# Designing a minibinder against ribosomal protein bS6

The target was small ribosomal subunit protein bS6 from unclassified candidate division Zixibacteria.

Target sequence: MRTYELTFILNPNLDEETVSAEIKKIEDQIKSLNGKVLEIQPLGLRSLTYEIKKHRQGNYITIYYEAEPGVSTQIENTMKLNESILRFLTIVLRPSEYTRKEKEEKETPQPESSE

Starting binder sequence: GEDERVRIVGKGRRNGKTVQVELTVDEDAAHLLELQVERFLELVESGKASDAEIRRRAERLKEKAREESKNPYVELVWQ

Predicted complex (target, then binder):
Amino acid sequence: MRTYELTFILNPNLDEETVSAEIKKIEDQIKSLNGKVLEIQPLGLRSLTYEIKKHRQGNYITIYYEAEPGVSTQIENTMKLNESILRFLTIVLRPSEYTRKEKEEKETPQPESSE
Amino acid sequence: GEDERVRIVGKGRRNGKTVQVELTVDEDAAHLLELQVERFLELVESGKASDAEIRRRAERLKEKAREESKNPYVELVWQ
């Protein structure tokens, strides 16, 4: 198991339902490959330093997930064929690097100490 | 890869000193590497990371820039 930070840029003209469907496709593929989605961060529309396919904005999304080695390559190969995805980047994280952002800051502190 | 190169410069402060990142990379790689520079500098400025973690993440940023761009230039200046 490794932890991955996948960030991708969607076509800025997609409506919210289509954006949600694109994210769900990636989630479902990760799960089908025995991965676990840890967190999804919609970062929103951002201006691009220069245009991608005549778009001056892109919709940025980050997905943190755990999976066995090799899964990230399969996810990326699928994304290469997706016309809605303008760019993507995957970074392998050490556990300490994700735990700072993930459910370790969860809904409530665990009152495991019954003091 | 695109033919154009993009220069990404970011500065952050840590313990009263400047940390500066400069990447020059292909256009295709620049958008998401710019985000990685932002995240790195946020970590640096947060005060939540040790020097060792910052160095490790700086090295990973350099490695990723080299993977994603054909002719990268990467410099991190650190006090």
């Amino acid at each position: 198991m490794r932890t991955y930070e996948l960030t991708f840029i969607l076509n800025p003209n997609l409506d919210e339902e289509t954006v949600s469907a694109e994210i769900k496709k990636i989630e479902d593929q990760i799960k089908s490959l025995n991965g676990k989605v840890l967190e999804i961060q919609p970062l929103g529309l951002r201006s691009l330093t220069y245009e991608i396919k005549k778009h001056r904005q892109g919709n940025y999304i980050t997905i943190y997930y755990e999976a066995e080695p090799g899964v990230s390559t399969q996810i990326e190969n699928t994304m290469k064929l997706n016309e809605s995805i303008l760019r993507f980047l995957t970074i392998v994280l050490r556990p300490s690097e994700y735990t700072r952002k993930e459910k370790e800051e969860k809904e409530t502190p665990q009152p495991e100490s019954s003091e | 890869g695109e033919d154009e190169r993009v220069r990404i410069v970011g500065k952050g402060r840590r313990n009263g000193k400047t940390v500066q990142v400069e990447l020059t990379v292909d256009e295709d790689a620049a958008h998401l590497l710019e985000l990685q520079v932002e995240r790195f500098l946020e970590l640096v400025e947060s005060g939540k990371a040790s020097d060792a973690e910052i160095r490790r993440r700086a090295e990973r940023l350099k490695e990723k820039a080299r993977e994603e761009s054909k002719n990268p230039y990467v410099e991190l200046v650190w006090q």

Every structure and outcome described here was computed, and none was measured.

1. The first candidate changed the starting binder from D to S at position 26 and H to Y at position 31. D26, in the second strand, had no stable target contact, while H31, in the first helix, lay against target L48, Y50 and I52 and hydrogen-bonded to the Y50 backbone. Predicted binding was reduced. Y31 reached target R87 and Y60 but gave up Y50. The lost hydrogen bond may have mattered, although the two replacements were not separated.

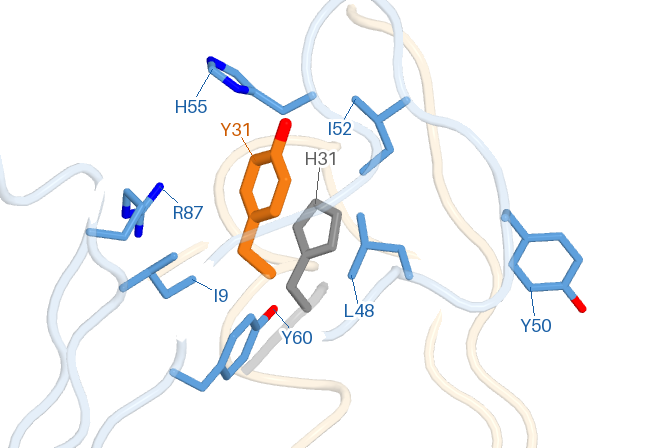
H to Y at position 31, with the old side chain gray, the new one orange, and target residues including L48, Y50 and R87 blue. Here and below, any dashes link polar atoms that lie close in one sampled model; the text goes by what most predictions agree on, which may be fewer bonds.

2. In the second helix, R to D at position 56 replaced an arginine that rested against another positive side chain, target R94. The modelled interface improved, and this became the working design. D56 formed a salt bridge with target R94, so the likely gain came from turning repulsion into attraction.

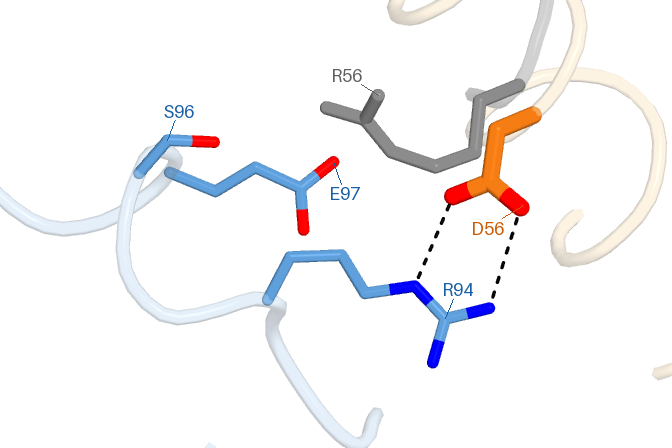
R to D at position 56, beside target R94, S96 and E97.

3. This candidate combined L to Y at position 32 with D to E at position 56. L32, in the first helix, sat among target T7, I9, Y60, R87, F88 and L89, while D56 paired with target R94. The result was far inferior by the score, and the binder could not be placed reliably. Tyrosine may have been too bulky or polar for the leucine's site, but the longer acid could also have contributed.

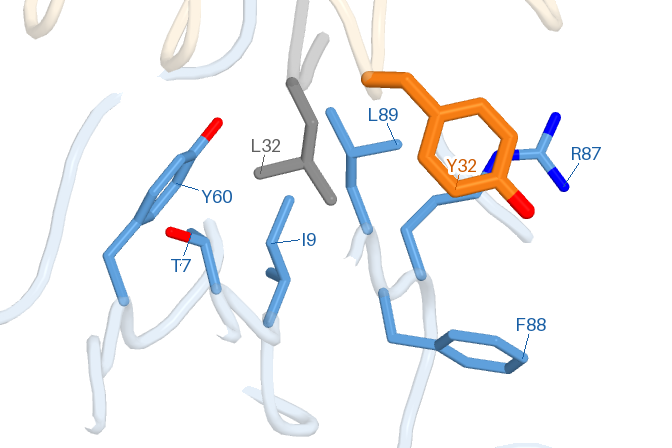
L to Y at position 32, among target T7, I9, Y60, R87, F88 and L89.

4. Next came V to F at position 6, in the first strand, and H to F at position 31. Both original residues touched target Y50, with H31 also bonding to its backbone. The modelled interface deteriorated sharply. Both phenylalanines contacted target Y50, but the hydrogen bond disappeared, as did one between binder D28 and target R87. Aromatic packing apparently did not make up for these polar contacts.

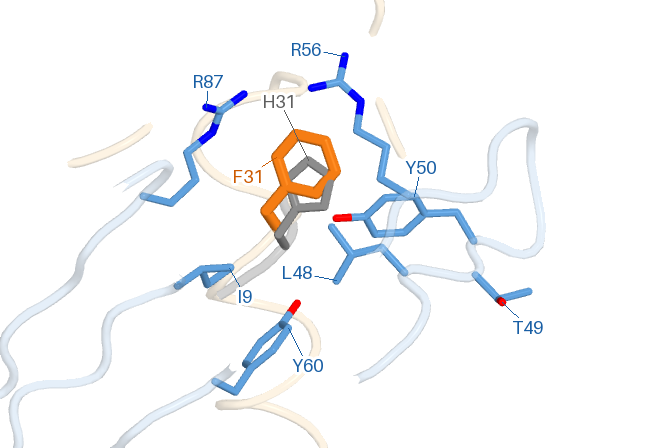
H to F at position 31, near target L48, Y50 and R87.

5. Three replacements came together: R to Y at position 39, R to V at position 60 and K to R at position 64. In the first helix, R39 formed a salt bridge with target E5 and hydrogen bonds with T7 and T62. In the second, R60 bonded to target E97 and the V92 backbone, and K64 to the target's T90 backbone. The candidate was a much poorer predicted binder, with no dependable arrangement on the target. Disturbing several polar anchors at once was a plausible cause.

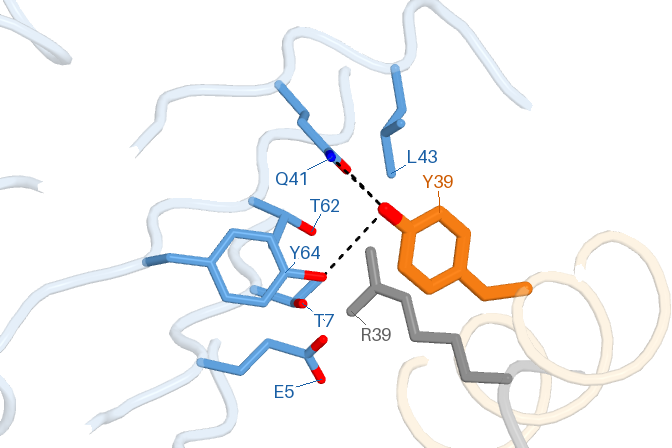
R to Y at position 39, with target E5, T7 and T62.

6. E to L at position 34 altered a first-helix residue that only grazed target T49. This candidate was inferior by the score. Leucine likewise made little contact with T49, and the contacts did not explain the decline.

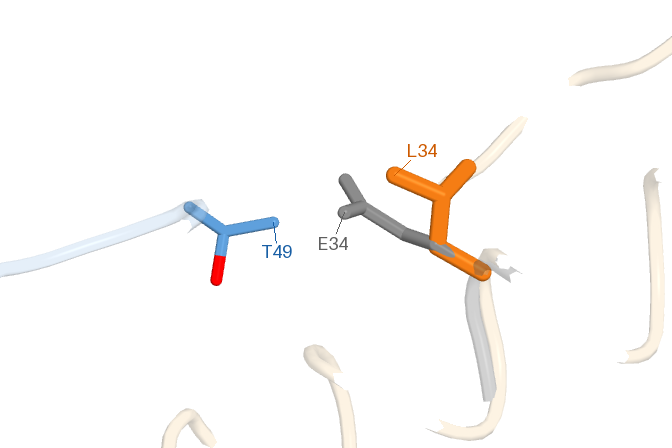
E to L at position 34, next to target T49.

7. R to D at position 39 reversed the charge of the residue linked to target E5, T7 and T62. Predicted binding was greatly reduced, and the binder's placement became uncertain. Aspartate was probably too short to maintain that network, and its negative charge would be expected to repel target E5.

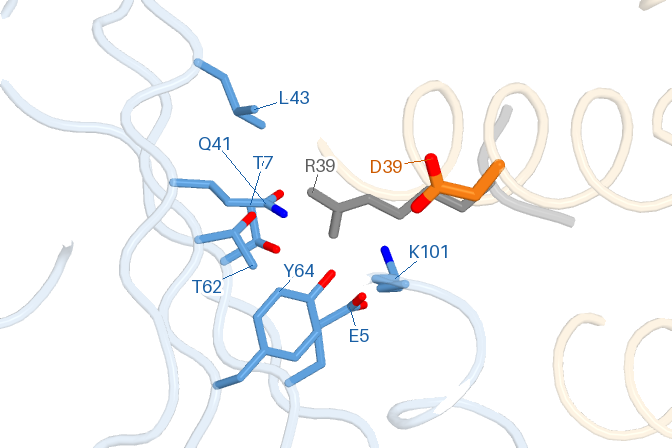
R to D at position 39, near target E5, T7 and T62.

8. The first helix received A to M at position 29, H to N at position 31 and Q to E at position 36. A29 had no lasting contact, H31 bonded to the target's Y50 backbone, and Q36 bonded to target E5 while touching L89 and I91. The candidate was superior by the score, and all three replacements joined D56 in the working design. M29 reached target L89, and N31 hydrogen-bonded to the backbone of both target T49 and Y50. These gains may have outweighed placing E36 near the negative target E5, though no single replacement could be credited.

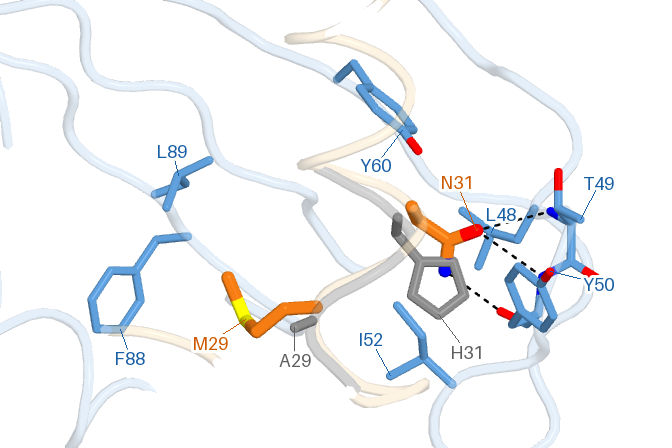
H to N at position 31 and A to M at position 29, with target T49, Y50 and L89.

9. N to M at position 31 replaced the amide that bonded to the target backbone at T49 and Y50. The modelled interface deteriorated greatly. Methionine nestled against target I9, L48 and I52 but made neither bond, suggesting that hydrogen bonding mattered more here than added hydrophobic contact.

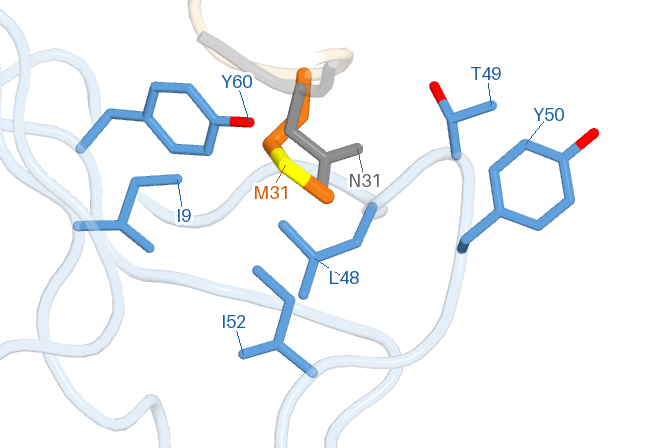
N to M at position 31, among target I9, L48, T49, Y50 and I52.

10. N to V at position 31 put a small, branched side chain in place of the same partner of target T49 and Y50. This made a poorer predicted binder. V31 touched target I9, L48 and I52, and its own backbone bonded to target Y60. As with methionine, losing the asparagine's hydrogen bonds was the likely cost.

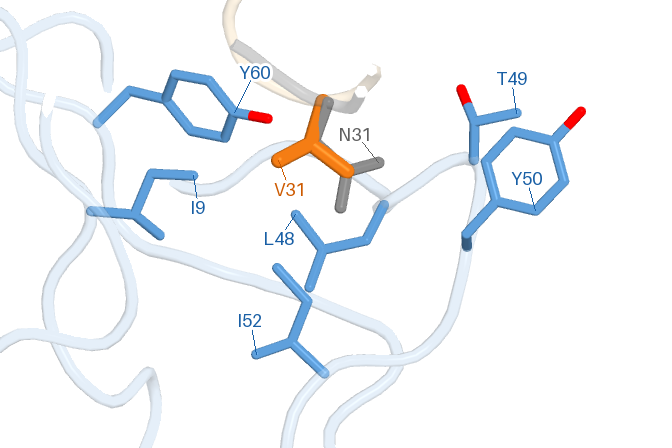
V in place of N at position 31, with target I9, L48, I52 and Y60.

11. R to I at position 39 was paired with P to A at position 72. R39 engaged target E5, T7 and T62, whereas P72 lay in a loop without a regular target partner. Predicted binding was reduced. I39 merely brushed target E5, and A72 gained no contact. The missing arginine network was the likelier cause, consistent with candidate 7.

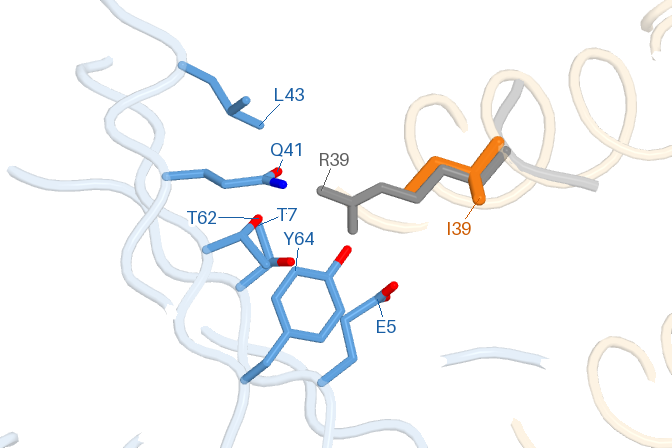
R to I at position 39, beside target E5, T7 and T62.

12. This candidate carried L to Y at position 35 and K to W at position 64. L35, in the first helix, touched target Y60, while K64 lay along target L89 and I91 and bonded to the T90 backbone. The modelled interface deteriorated. Y35 added contacts with target T7, L43 and R46, but W64 kept only target I91. Binder R39 also traded its bonds to target T7 and T62 for one to Y64, so the added bulk may have disturbed a neighbouring anchor.

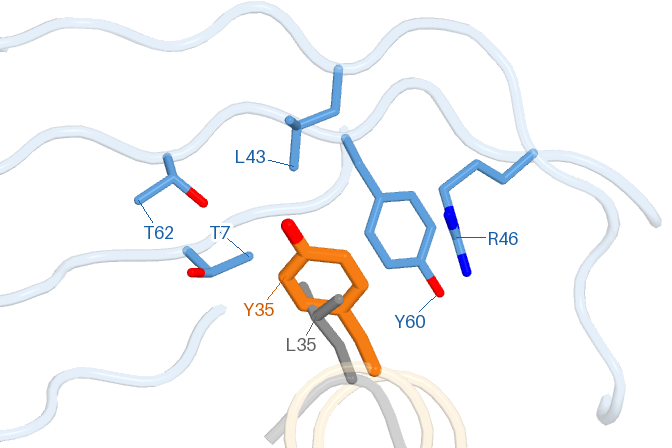
L to Y at position 35, among target T7, L43, R46, Y60 and T62.

13. Charges along the first helix changed through E to R at position 27, E to Q at position 36 and E to K at position 38. E27 touched target Y50, E36 sat near target E5, and E38 formed a salt bridge with target R46. Predicted binding was essentially unchanged, and the working design was kept. R27 still touched target Y50, Q36 regained its bond to target E5, and K38 faced the positive target R46. A gain and a loss may have cancelled, or each may have been small.

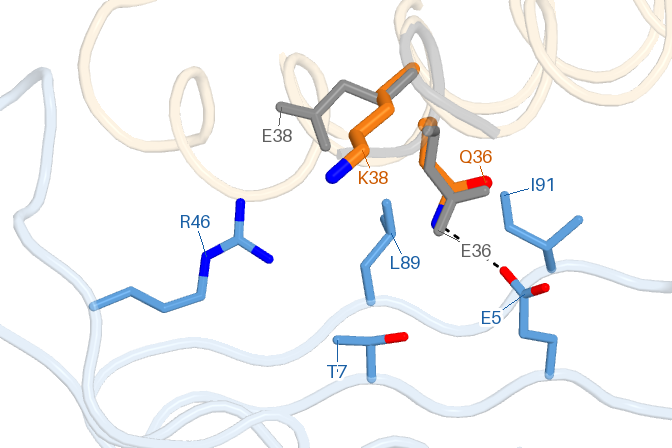
E to Q at position 36 and E to K at position 38, with target E5, R46, L89 and I91.

14. T to I at position 24 accompanied L to F at position 33. T24, in the second strand, had no persistent target contact, and L33, in the first helix, scarcely reached target L89. The candidate was a better predicted binder, and both replacements entered the working design. F33 packed against target L89, while I24 remained without a partner. Fuller hydrophobic packing was a reasonable explanation, although an effect of I24 could not be excluded.

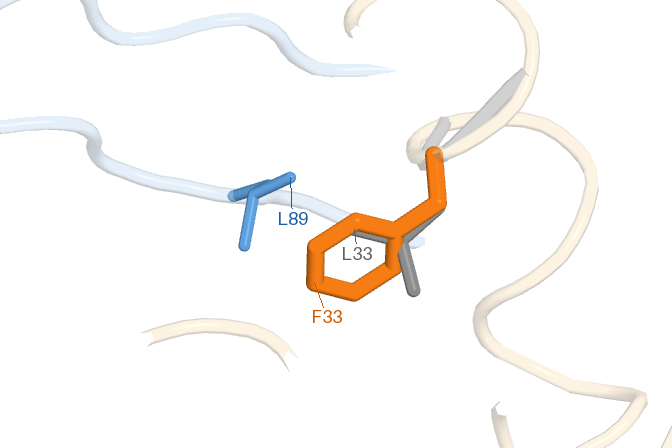
L to F at position 33, beside target L89.

15. The replacements here, all in the first helix, were E to R at position 27, D to A at position 28 and L to F at position 43. E27 touched target Y50, the D28 backbone bonded to target R87, and L43 had no stable contact. By the score the candidate was about level, and it was not adopted. R27 and A28 preserved those contacts. F43 reached target E97 and binder E2 paired with target R87, gains perhaps offset by binder R57 losing its salt bridge to target E97.

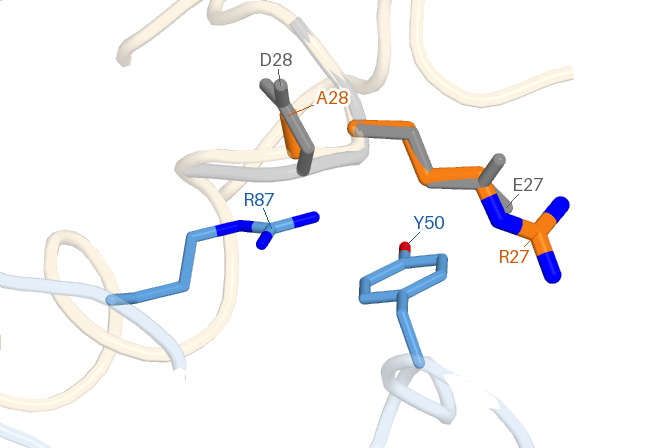
E to R at position 27 and D to A at position 28, with target Y50 and R87.

16. D to A at position 28 returned alongside E to K at position 38, altering the partners of target R87 and R46 respectively. Predicted binding stayed about the same, and neither replacement was retained. A28 kept the bond to target R87, which used the binder's backbone and so needed no acidic side chain. K38 lost the salt bridge to target R46, which either mattered little or was balanced by a new one between binder E2 and target R87.

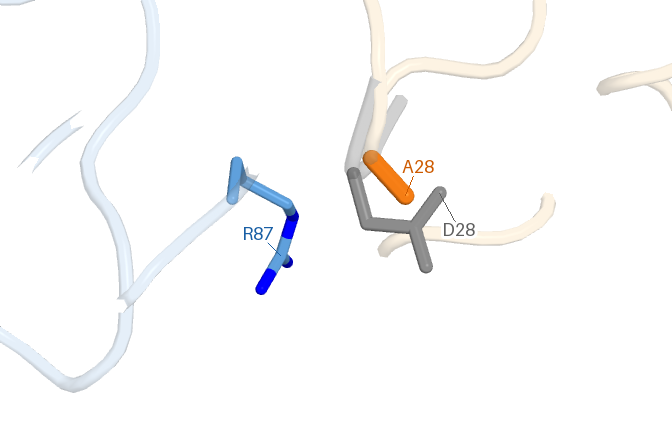
D to A at position 28, next to target R87.

17. Three side chains were shortened: M to V at position 29, L to S at position 35 and K to T at position 64. M29 had touched target L89, L35 target Y60, and K64 target L89, T90 and I91. The candidate was far inferior by the score, and no reliable complex emerged. The shorter residues probably could not reach their partners, but their individual shares were unknown.

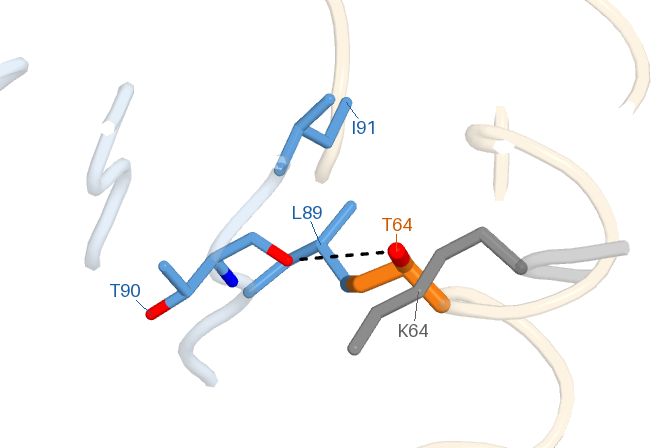
K to T at position 64, near target L89, T90 and I91.

18. This candidate combined A to W at position 30, E to M at position 36 and K to M at position 64. A30, in the first helix, touched target Y50, E36 lay against target I91 near E5, and K64 bonded to the target's T90 backbone. Predicted binding was sharply reduced. W30 contacted target T49 and Y50, and both methionines touched target L89 and I91, but the T90 bond vanished. Binder L32 and E34 also lost contact with target Y60 and T49 respectively. Crowding by tryptophan, loss of the lysine's bond, or both may have been responsible.

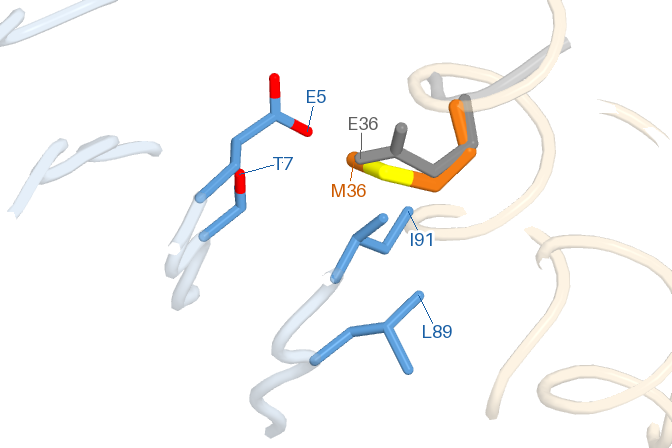
E to M at position 36, among target E5, T7, L89 and I91.

The best design overall was candidate 14, a far better predicted binder than the start, with a confidently modelled interface. It carried I24, M29, N31, F33, E36 and D56.

Final binder sequence: GEDERVRIVGKGRRNGKTVQVELIVDEDMANLFELEVERFLELVESGKASDAEIRDRAERLKEKAREESKNPYVELVWQ

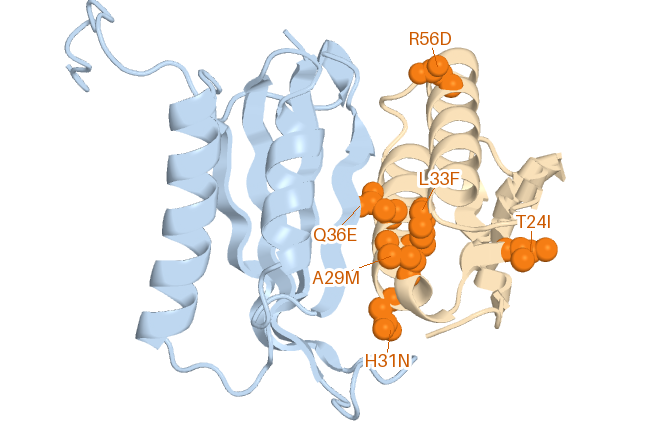
The whole final complex, with the target pale blue, the binder pale orange and the side chains that differ from the start as orange spheres.

For this target, the predictions favored two binder helices combining hydrophobic packing with well-placed polar groups. In the first, they favored leucine at position 32 against the target's sheet, supported by nonpolar side chains at 29 and 33 beside target L89 and at 35 beside target Y60, although these positions were only changed in combinations. Single replacements gave firmer support for a compact hydrogen-bonding residue at 31, facing the target's T49 and Y50 backbone, and for arginine at 39, facing target E5, T7 and T62. In the second helix, the predictions favored aspartate at 56 opposite target R94 and, less certainly, long basic residues at 60 and 64 that reached the target backbone.

Binder positions 27, 28 and 38 appeared tolerant of charge changes. The predictions argued against nonpolar residues at 31, an acid at 39, leucine at 34, and combinations that added bulk or hydrophobic contact at the expense of existing hydrogen bonds.